The target was cysteine dioxygenase from Actinomycetes.

Target sequence: MSAPVRASRPARPSASRTATVHARPVAAPTPYDLQDLQELTREIAADVRAGRHGVVVDPDRRWYRLLRSDGLVDVWLISWATEQIAELHDHAGSIGALTVVSGTLTERRWGGPAGLRTRTLRHGRGAAFPLGHVHDVANTADEAAVSVHAYSPPLSAMSYYEVEDVPATAGHQRLRRSRTELVQPGQGVG

Starting nanobody sequence: QLQLVESGGGLVQAGGSLRLSCTASGFYFTTGWFRQGPGKEREFVASISVIDGITNYADSVKGRFTISRDNAKNTLYLQMNSLKSEDTAVYYCAASLVWGYSNLGDLKGVDYWGKGTRVTVSS

The predicted pose of the binder on its target:
């Protein structure tokens, strides 16, 4: 989904190391670590529960709003009508986290040759996404869901995947990249 | 990328005690122990949250086993007392990047597994 969780940053580590270096160090965005992202999404989720951010549930497409974009981290507020999905994707050189504000989300994450592993994240719960994490996220429940997502450094691209059986090895699966979409900093779909 | 290395397994007589350790090479939010007895499915034993220290235990081990963690060493422990023959199993360290879980009772919530350490309780 081009607007999944865009949809929408790490420190020492991730792919951001390839950035052009100036003659004196210009601070490349210093991404948050996974614990920082967990804390940030939980704090903003509390703000959402307290009514400090308006939420729209759009039955025709996943609704989202960029709440923060500062070169180090992007934070998105996302609502999910029933059956809405962010298709199987990665986050390129960014790590991320989400906290569920209300409702329930189902995540299927790539766990290796045994394939996708499914888990349910109800309100008050969340998950972190280290580099290389591939997953989809969907609202498979019968009520709307709301979540807060953060990425550090801000997302620059997302690749999308399909799962294939490995013909020579029964029960084993692999990922096939189907497309890559570039993401411009701060650009949202909300 | 997170690696979990268990140690401390062995042979012990019923009524005895044993302490398992698990050292992690990276970050997680919830960690715990599962076990798999001969011919049985892997089952939850105990968990502890890194964030708030809340612990959970399977009913079969409450009062006999204690889970704890040394933050400085990034090491998880399971103190097992009053051991019974039915505690015989391979014990697995587990870790998760999910928060808000107070236990890891659903295997699907686990992100990383250790290779296991064998505990045999003889009568």
């Amino acid at each position: 989904m081009s607007a999944p969780v865009r949809a929408s940053r790490p420190a020492r580590p991730s792919a951001s190391r390839t950035a052009t270096v100036h003659a004196r160090p210009v601070a490349a965005p210093t991404p948050y670590d996974l614990q920082d992202l967990q804390e940030l999404t939980r704090e903003i989720a509390a703000d959402v529960r307290a009514g400090r951010h308006g939420v729209v549930v759009d039955p025709d497409r996943r609704w989202y709003r960029l709440l923060r974009s500062d070169g180090l981290v992007d934070v998105w507020l996302i609502s999910w009508a029933t059956e809405q999905i962010a298709e199987l994707h990665d986050h390129a050189g960014s790590i991320g986290a989400l906290t569920v504000v209300s409702g329930t989300l189902t995540e299927r994450r790539w766990g290796g040759p045994a394939g996708l592993r499914t888990r349910t994240l109800r309100h008050g719960r969340g998950a972190a996404f280290p580099l290389g994490h591939v997953h989809d996220v969907a609202n498979t429940a019968d009520e709307a869901a709301v979540s807060v997502h953060a990425y550090s450094p801000p997302l620059s691209a997302m690749s999308y995947y399909e799962v294939e059986d490995v013909p020579a090895t029964a029960g084993h699966q692999r990922l096939r990249r189907s497309r890559t979409e570039l993401v411009q900093p701060g650009q949202g779909v909300g | 990328q997170l690696q979990l290395v268990e140690s401390g397994g062995g042979l012990v007589q019923a009524g005895g005690s044993l302490r398992l350790s698990c050292t992690a090479s990276g970050f997680y939010f919830t960690t715990g122990w599962f076990r798999q007895g001969p011919g049985k499915e892997r089952e939850f034993v105990a968990s502890i949250s890194v964030i708030d220290g809340i612990t959970n235990y399977a009913d079969s081990v409450k009062g006999r086993f204690t889970i704890s963690r040394d933050n400085a060493k990034n090491t998880l422990y399971l103190q097992m007392n009053s051991l019974k023959s039915e505690d015989t199993a391979v014990y697995y360290c587990a870790a998760s990047l999910v928060w808000g879980y107070s236990n890891l009772g659903d295997l699907k919530g686990v992100d990383y597994w250790g290779k296991g350490t064998r505990v045999t309780v003889s009568s």

All structures and outcomes described here were predicted by computation, and none was measured in an experiment.

## Step 1: Lys108→Glu

The binder substitution Lys108→Glu was expected to enhance affinity greatly, and the variant became the parent sequence. Either residue formed a backbone hydrogen bond with target Arg109. Binder Gly109 gained a backbone bond to target Arg119, while binder Val98 lost contact with target Leu121. Exchanging a positive charge for a negative one probably suited these arginine-rich target strands.

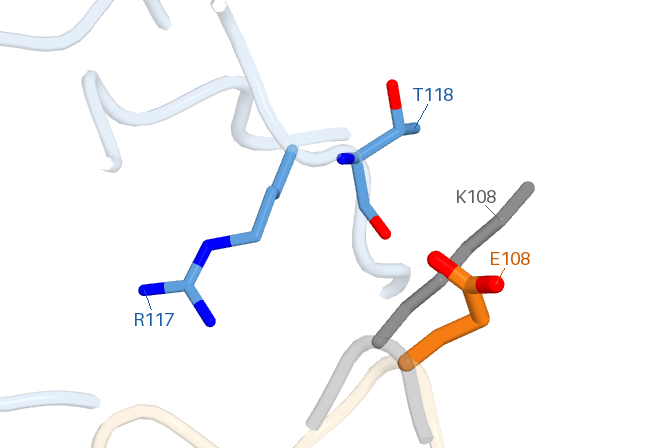
Lys108→Glu is shown with the old side chain in gray, the new one in orange, and target Arg117 and Thr118 in blue. Each close-up shows one of several predicted models, with close polar atoms joined by dashes; only those that persist from model to model count as bonds in the text.

## Step 2: Glu108→Leu

Glu108→Leu gave a poorer predicted binder, so glutamate was retained. The backbone bond to target Arg109 persisted, but binder Gly109 lost its bond to target Arg119, and binder Phe29 its contact with target Ala128. Neutral leucine presumably forfeited the attraction to this basic surface.

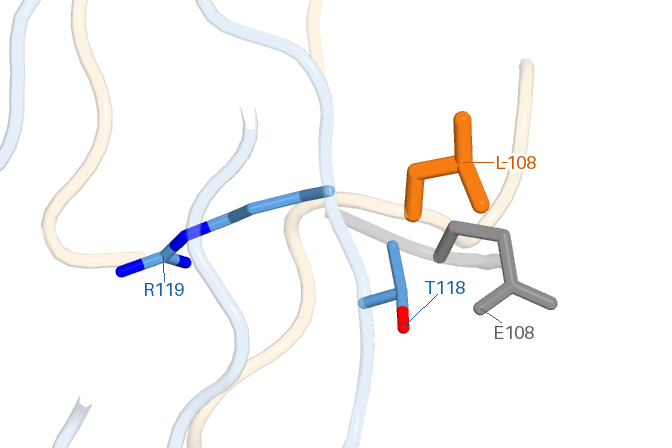
Glu108→Leu is shown beside target Thr118 and Arg119.

## Step 3: Trp99→Asn

The Trp99→Asn variant greatly underperformed the parent sequence in silico. Tryptophan had lain between the target's helix (Gln38, Arg42) and strands (Leu98, Thr99, Arg125 to Ala128), pairing its backbone with that of Gly126. The variant could not be placed reliably, possibly because a small amide could not span this site.

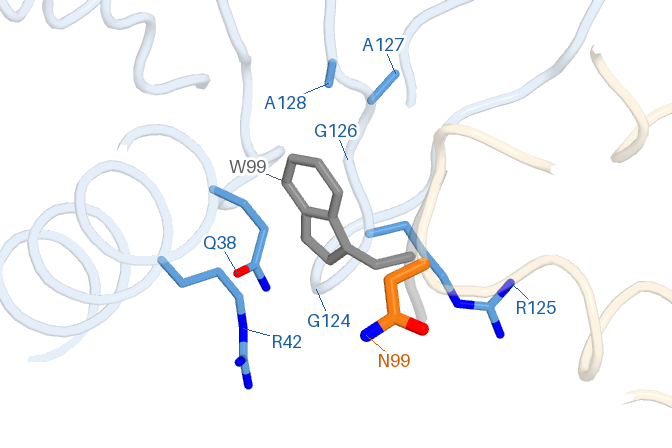
Trp99→Asn is overlaid on the earlier pose, near target Gln38, Arg42 and Gly126.

## Step 4: Trp99→Ser

Trp99→Ser was expected to reduce affinity sharply. No dependable binding geometry emerged, suggesting that a short polar side chain could not replace the broad contact of the indole ring.

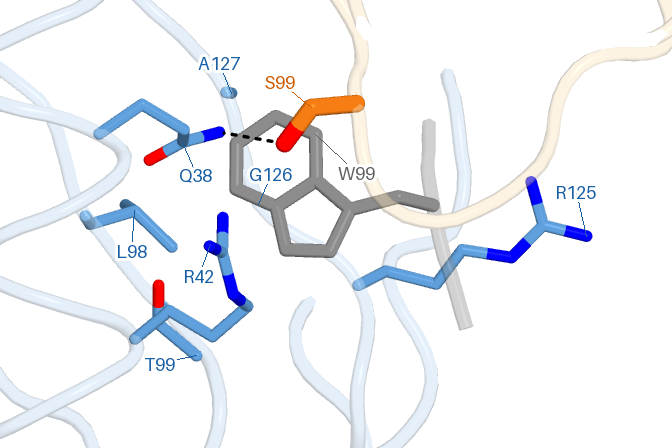
Trp99→Ser appears with target Gln38, Arg42, Leu98 and Thr99.

## Step 5: Trp99→Leu

With Trp99→Leu, the design was a far poorer predicted binder, and tryptophan again stayed. The variant's placement on the target was also uncertain. Hydrophobicity alone appeared insufficient without the size and flat shape of the ring.

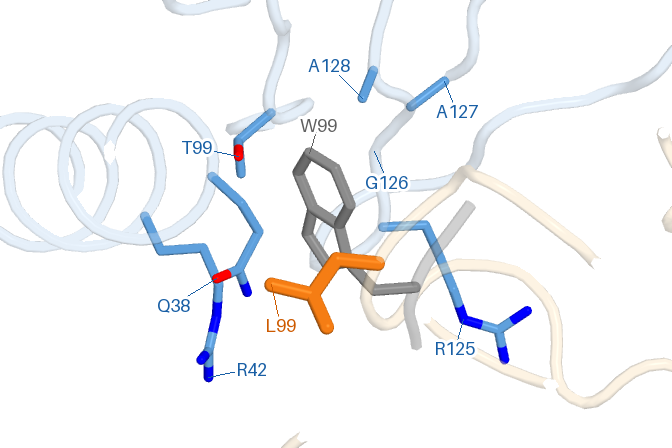
Trp99→Leu is overlaid on the earlier pose, near target Gln38, Arg42 and Ala128.

## Step 6: Tyr101→Gly and Gly109→Glu

Together, Tyr101→Gly and Gly109→Glu were expected to yield a much stronger binder, and both entered the parent sequence. Tyr101 had touched target Leu121 and Arg125 and hydrogen-bonded to the Thr120 backbone, whereas glycine only grazed Arg125. Binder Glu109 kept the backbone bond to target Arg119, rested against that residue and formed a salt bridge with Arg125. The new charge pair may have outweighed the lost contacts, although neither substitution was tested alone.

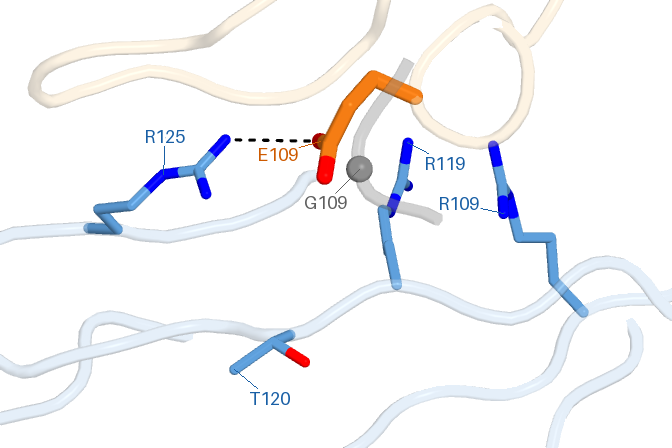
Gly109→Glu is shown among target Arg109, Arg119, Thr120 and Arg125.

## Step 7: Phe27→Thr

Phe27→Thr outperformed the parent sequence in silico and was carried forward. Contact on the target helix shifted from Gln35 to Leu34, and binder Ile51 now reached target Arg42. The smaller side chain may have let the binder settle more closely against this helix.

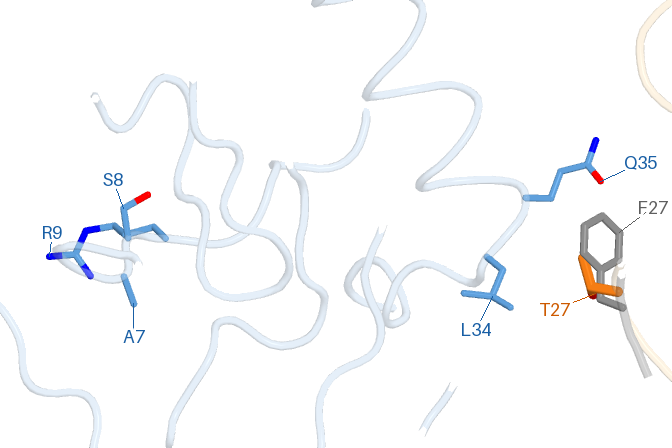
Phe27→Thr is shown beside target Leu34 and Gln35.

## Step 8: Trp99→Leu

Repeated in the new parent sequence, Trp99→Leu was expected to reduce affinity severely. Tryptophan now also touched target Ala97 and hydrogen-bonded to target Thr99. Leucine, smaller and without a side-chain donor, again yielded no trustworthy model of the complex.

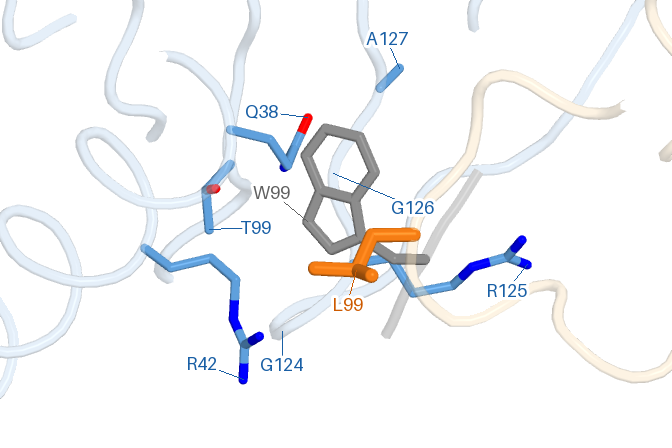
Trp99→Leu appears with target Gln38, Arg42, Thr99 and Gly126.

## Step 9: Trp99→Ser

Trp99→Ser again produced a much poorer predicted binder. Serine kept the backbone pairing with target Gly126 and hydrogen-bonded to target Gln38, but the ring's contacts vanished, and binder Ile51 left target Gln38 and Arg42. Hydrogen bonds apparently could not compensate for the vacated space.

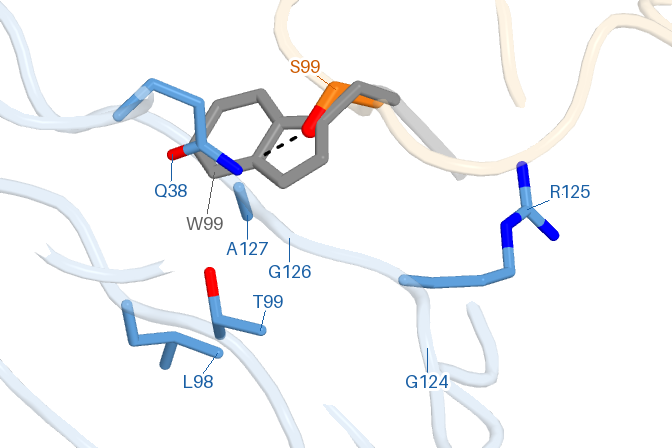
Trp99→Ser is shown near target Gln38, Thr99 and Gly126.

## Step 10: Trp99→Arg

The Trp99→Arg variant underperformed by a wide margin in silico. Arginine lay against target Gln38, Arg42 and Gly126 and hydrogen-bonded to Gln38 and Thr99, but lost target Ala97, Ala127 and Ala128. Reduced nonpolar contact and repulsion from nearby Arg42 probably both contributed.

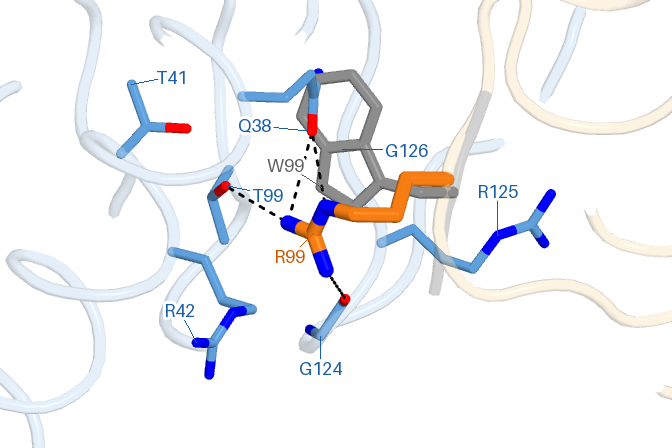
Trp99→Arg is shown among target Gln38, Thr41, Arg42 and Thr99.

## Step 11: Asp111→Gly

Asp111→Gly was expected to make a far weaker binder. Aspartate had formed salt bridges with Arg109 and Arg119 on the target strands, whereas glycine made no lasting contact. Losing these charge pairs was the likeliest cause, perhaps compounded by greater loop flexibility.

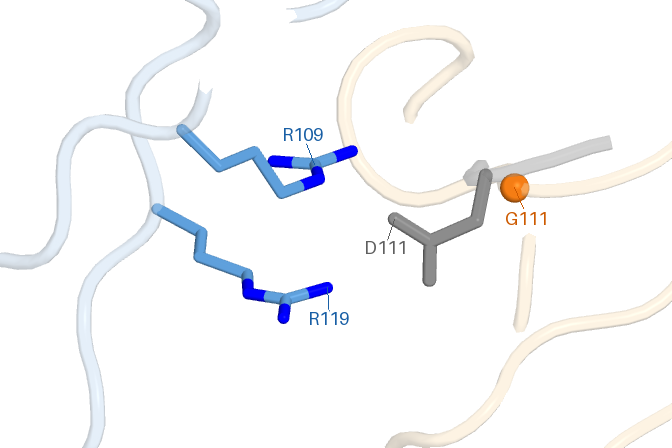
Asp111→Gly appears with target Arg109 and Arg119.

## Step 12: Phe29→Ala and Val98→Arg

Combining Phe29→Ala with Val98→Arg gave a far poorer predicted binder. Phe29 had contacted target Leu34, Gln35, Gln38 and Ala128, and alanine held none of them. The binder adopted a different pose, with position 98 moving from target Arg119 and Leu121 to Tyr161, Arg177 and the Leu175 backbone. Either removing the ring or placing a positive charge near Arg119 could have displaced it.

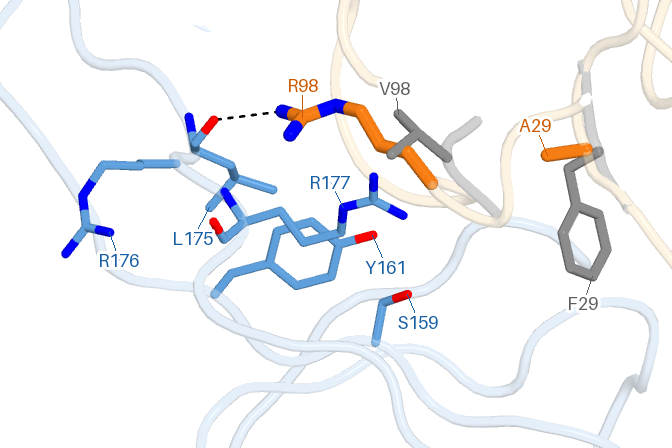
Val98→Arg and Phe29→Ala are shown with target Tyr161, Leu175 and Arg177, the old binder overlaid on the new pose.

## Step 13: Phe29→Thr and Glu108→Asp

Phe29→Thr with Glu108→Asp was expected to reduce affinity greatly. Of the phenylalanine's target partners, threonine retained only Gln38. Aspartate preserved the charge and added a backbone bond to target Arg117, but lost the bond to the target Thr118 backbone. Both side chains may have been too short, though their effects could not be separated.

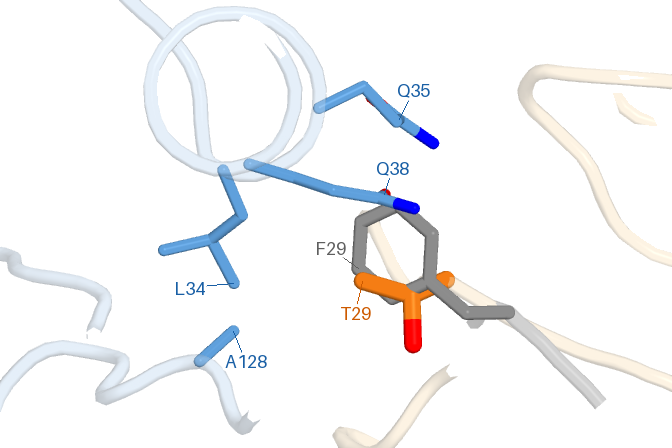
Phe29→Thr is shown beside target Leu34, Gln35, Gln38 and Ala128.

## Step 14: Val98→Ser and Trp99→Val

The variant carrying Val98→Ser and Trp99→Val strongly underperformed in silico. Serine stayed against target Arg119 but traded contact with Leu121 for a hydrogen bond to Arg125. Valine at 99 kept only target Gln38 and the backbone pairing with Gly126. Given the earlier steps, losing tryptophan could account for the result, leaving the effect of serine unknown.

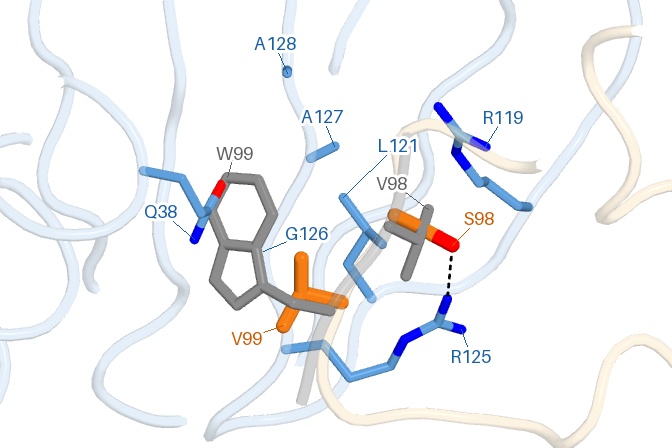
Trp99→Val and Val98→Ser appear with target Gln38, Arg119, Arg125 and Gly126.

## Step 15: Ile51→Ser and Val98→Ala

Ile51→Ser and Val98→Ala left predicted affinity essentially unchanged and were not adopted. Serine only brushed target Gln38 and Arg42, while alanine kept target Arg119 but lost Leu121. New hydrogen bonds, including one from binder Ser96 to target Arg119, may have offset the losses.

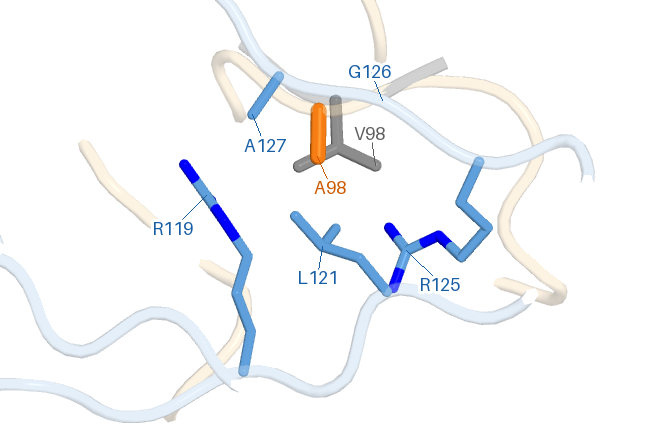
Val98→Ala is shown near target Arg119, Leu121 and Arg125.

## Step 16: Thr27→Val and Gly100→Lys

With Thr27→Val and Gly100→Lys, the design was expected to be a much weaker binder. Valine contacted target Gln35 as well as Leu34. Lysine lay against target Gly124 and Arg125, which glycine had scarcely reached, and formed a backbone bond to Arg125. However, binder Ile51 lost target Arg42, and binder Trp99 lost its bond to target Thr99. Bulk and positive charge beside Arg125 may have been unfavorable, but neither substitution was isolated.

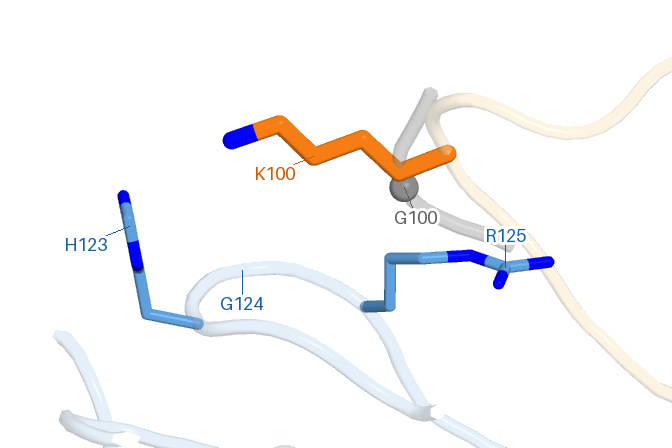
Gly100→Lys is shown beside target His123, Gly124 and Arg125.

## Step 17: Ile51→Phe

Ile51→Phe underperformed the parent sequence in silico. Phenylalanine kept contact with target Arg42 but lost Gln38, suggesting that the rigid ring fitted this helix face less well than isoleucine.

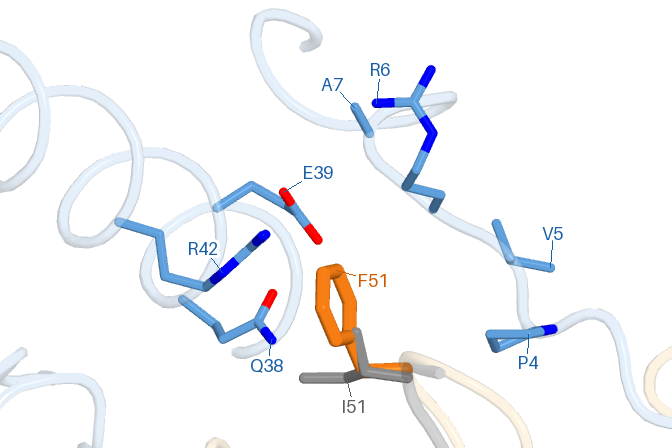
Ile51→Phe appears with target Gln38, Glu39 and Arg42.

## Step 18: Thr27→Phe and Ile51→Leu

Thr27→Phe with Ile51→Leu made a poorer predicted binder. Phenylalanine added target Gln35 to Leu34, leucine exchanged target Arg42 for Gln35, and binder Trp99 and Glu108 lost hydrogen bonds to target Thr99 and Thr118, respectively. The result agreed with the preference for threonine in step 7, although leucine may also have contributed.

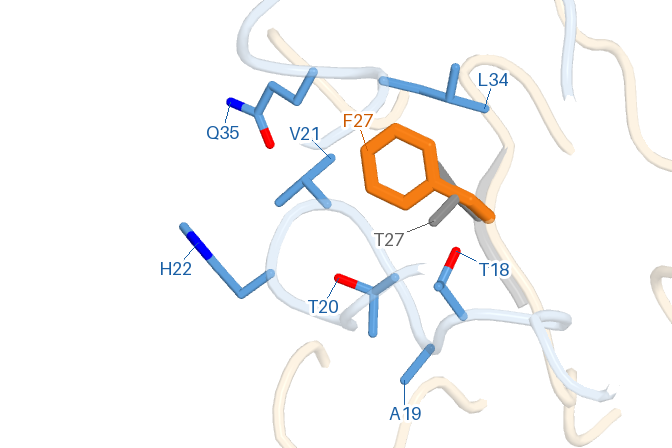
Thr27→Phe is shown near target Leu34 and Gln35, the old binder overlaid on the new pose.

## The resulting design and its interface

The best design arose in step 7 and carried Phe27→Thr, Tyr101→Gly, Lys108→Glu and Gly109→Glu. It far outperformed the starting sequence in silico, with a confidently modelled interface.

Final sequence: QLQLVESGGGLVQAGGSLRLSCTASGTYFTTGWFRQGPGKEREFVASISVIDGITNYADSVKGRFTISRDNAKNTLYLQMNSLKSEDTAVYYCAASLVWGGSNLGDLEEVDYWGKGTRVTVSS

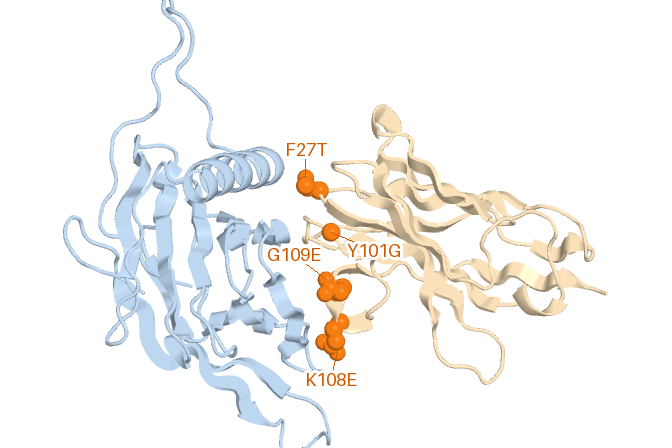
The final complex is shown with the target in pale blue, the binder in pale orange, and side chains that differ from the start as orange spheres.

Above all, the predictions favored tryptophan at binder position 99, bridging the target's helix and strands, with the backbones of binder Leu97 and Trp99 paired to target Ala128 and Gly126. They also favored acidic residues facing the target's arginines: Glu108, Asp111 and probably Glu109, which arrived together with Gly101. Against the target helix, the preferred binder residues were a small Thr27, an aliphatic Ile51 and, on the evidence of paired substitutions only, an aromatic Phe29. Smaller side chains at 51 and 98 were tolerated together. The predictions argued against replacing Trp99, removing the charge at 108 or 111, placing phenylalanine at 27 or 51, and bringing positive side chains close to the target's arginines.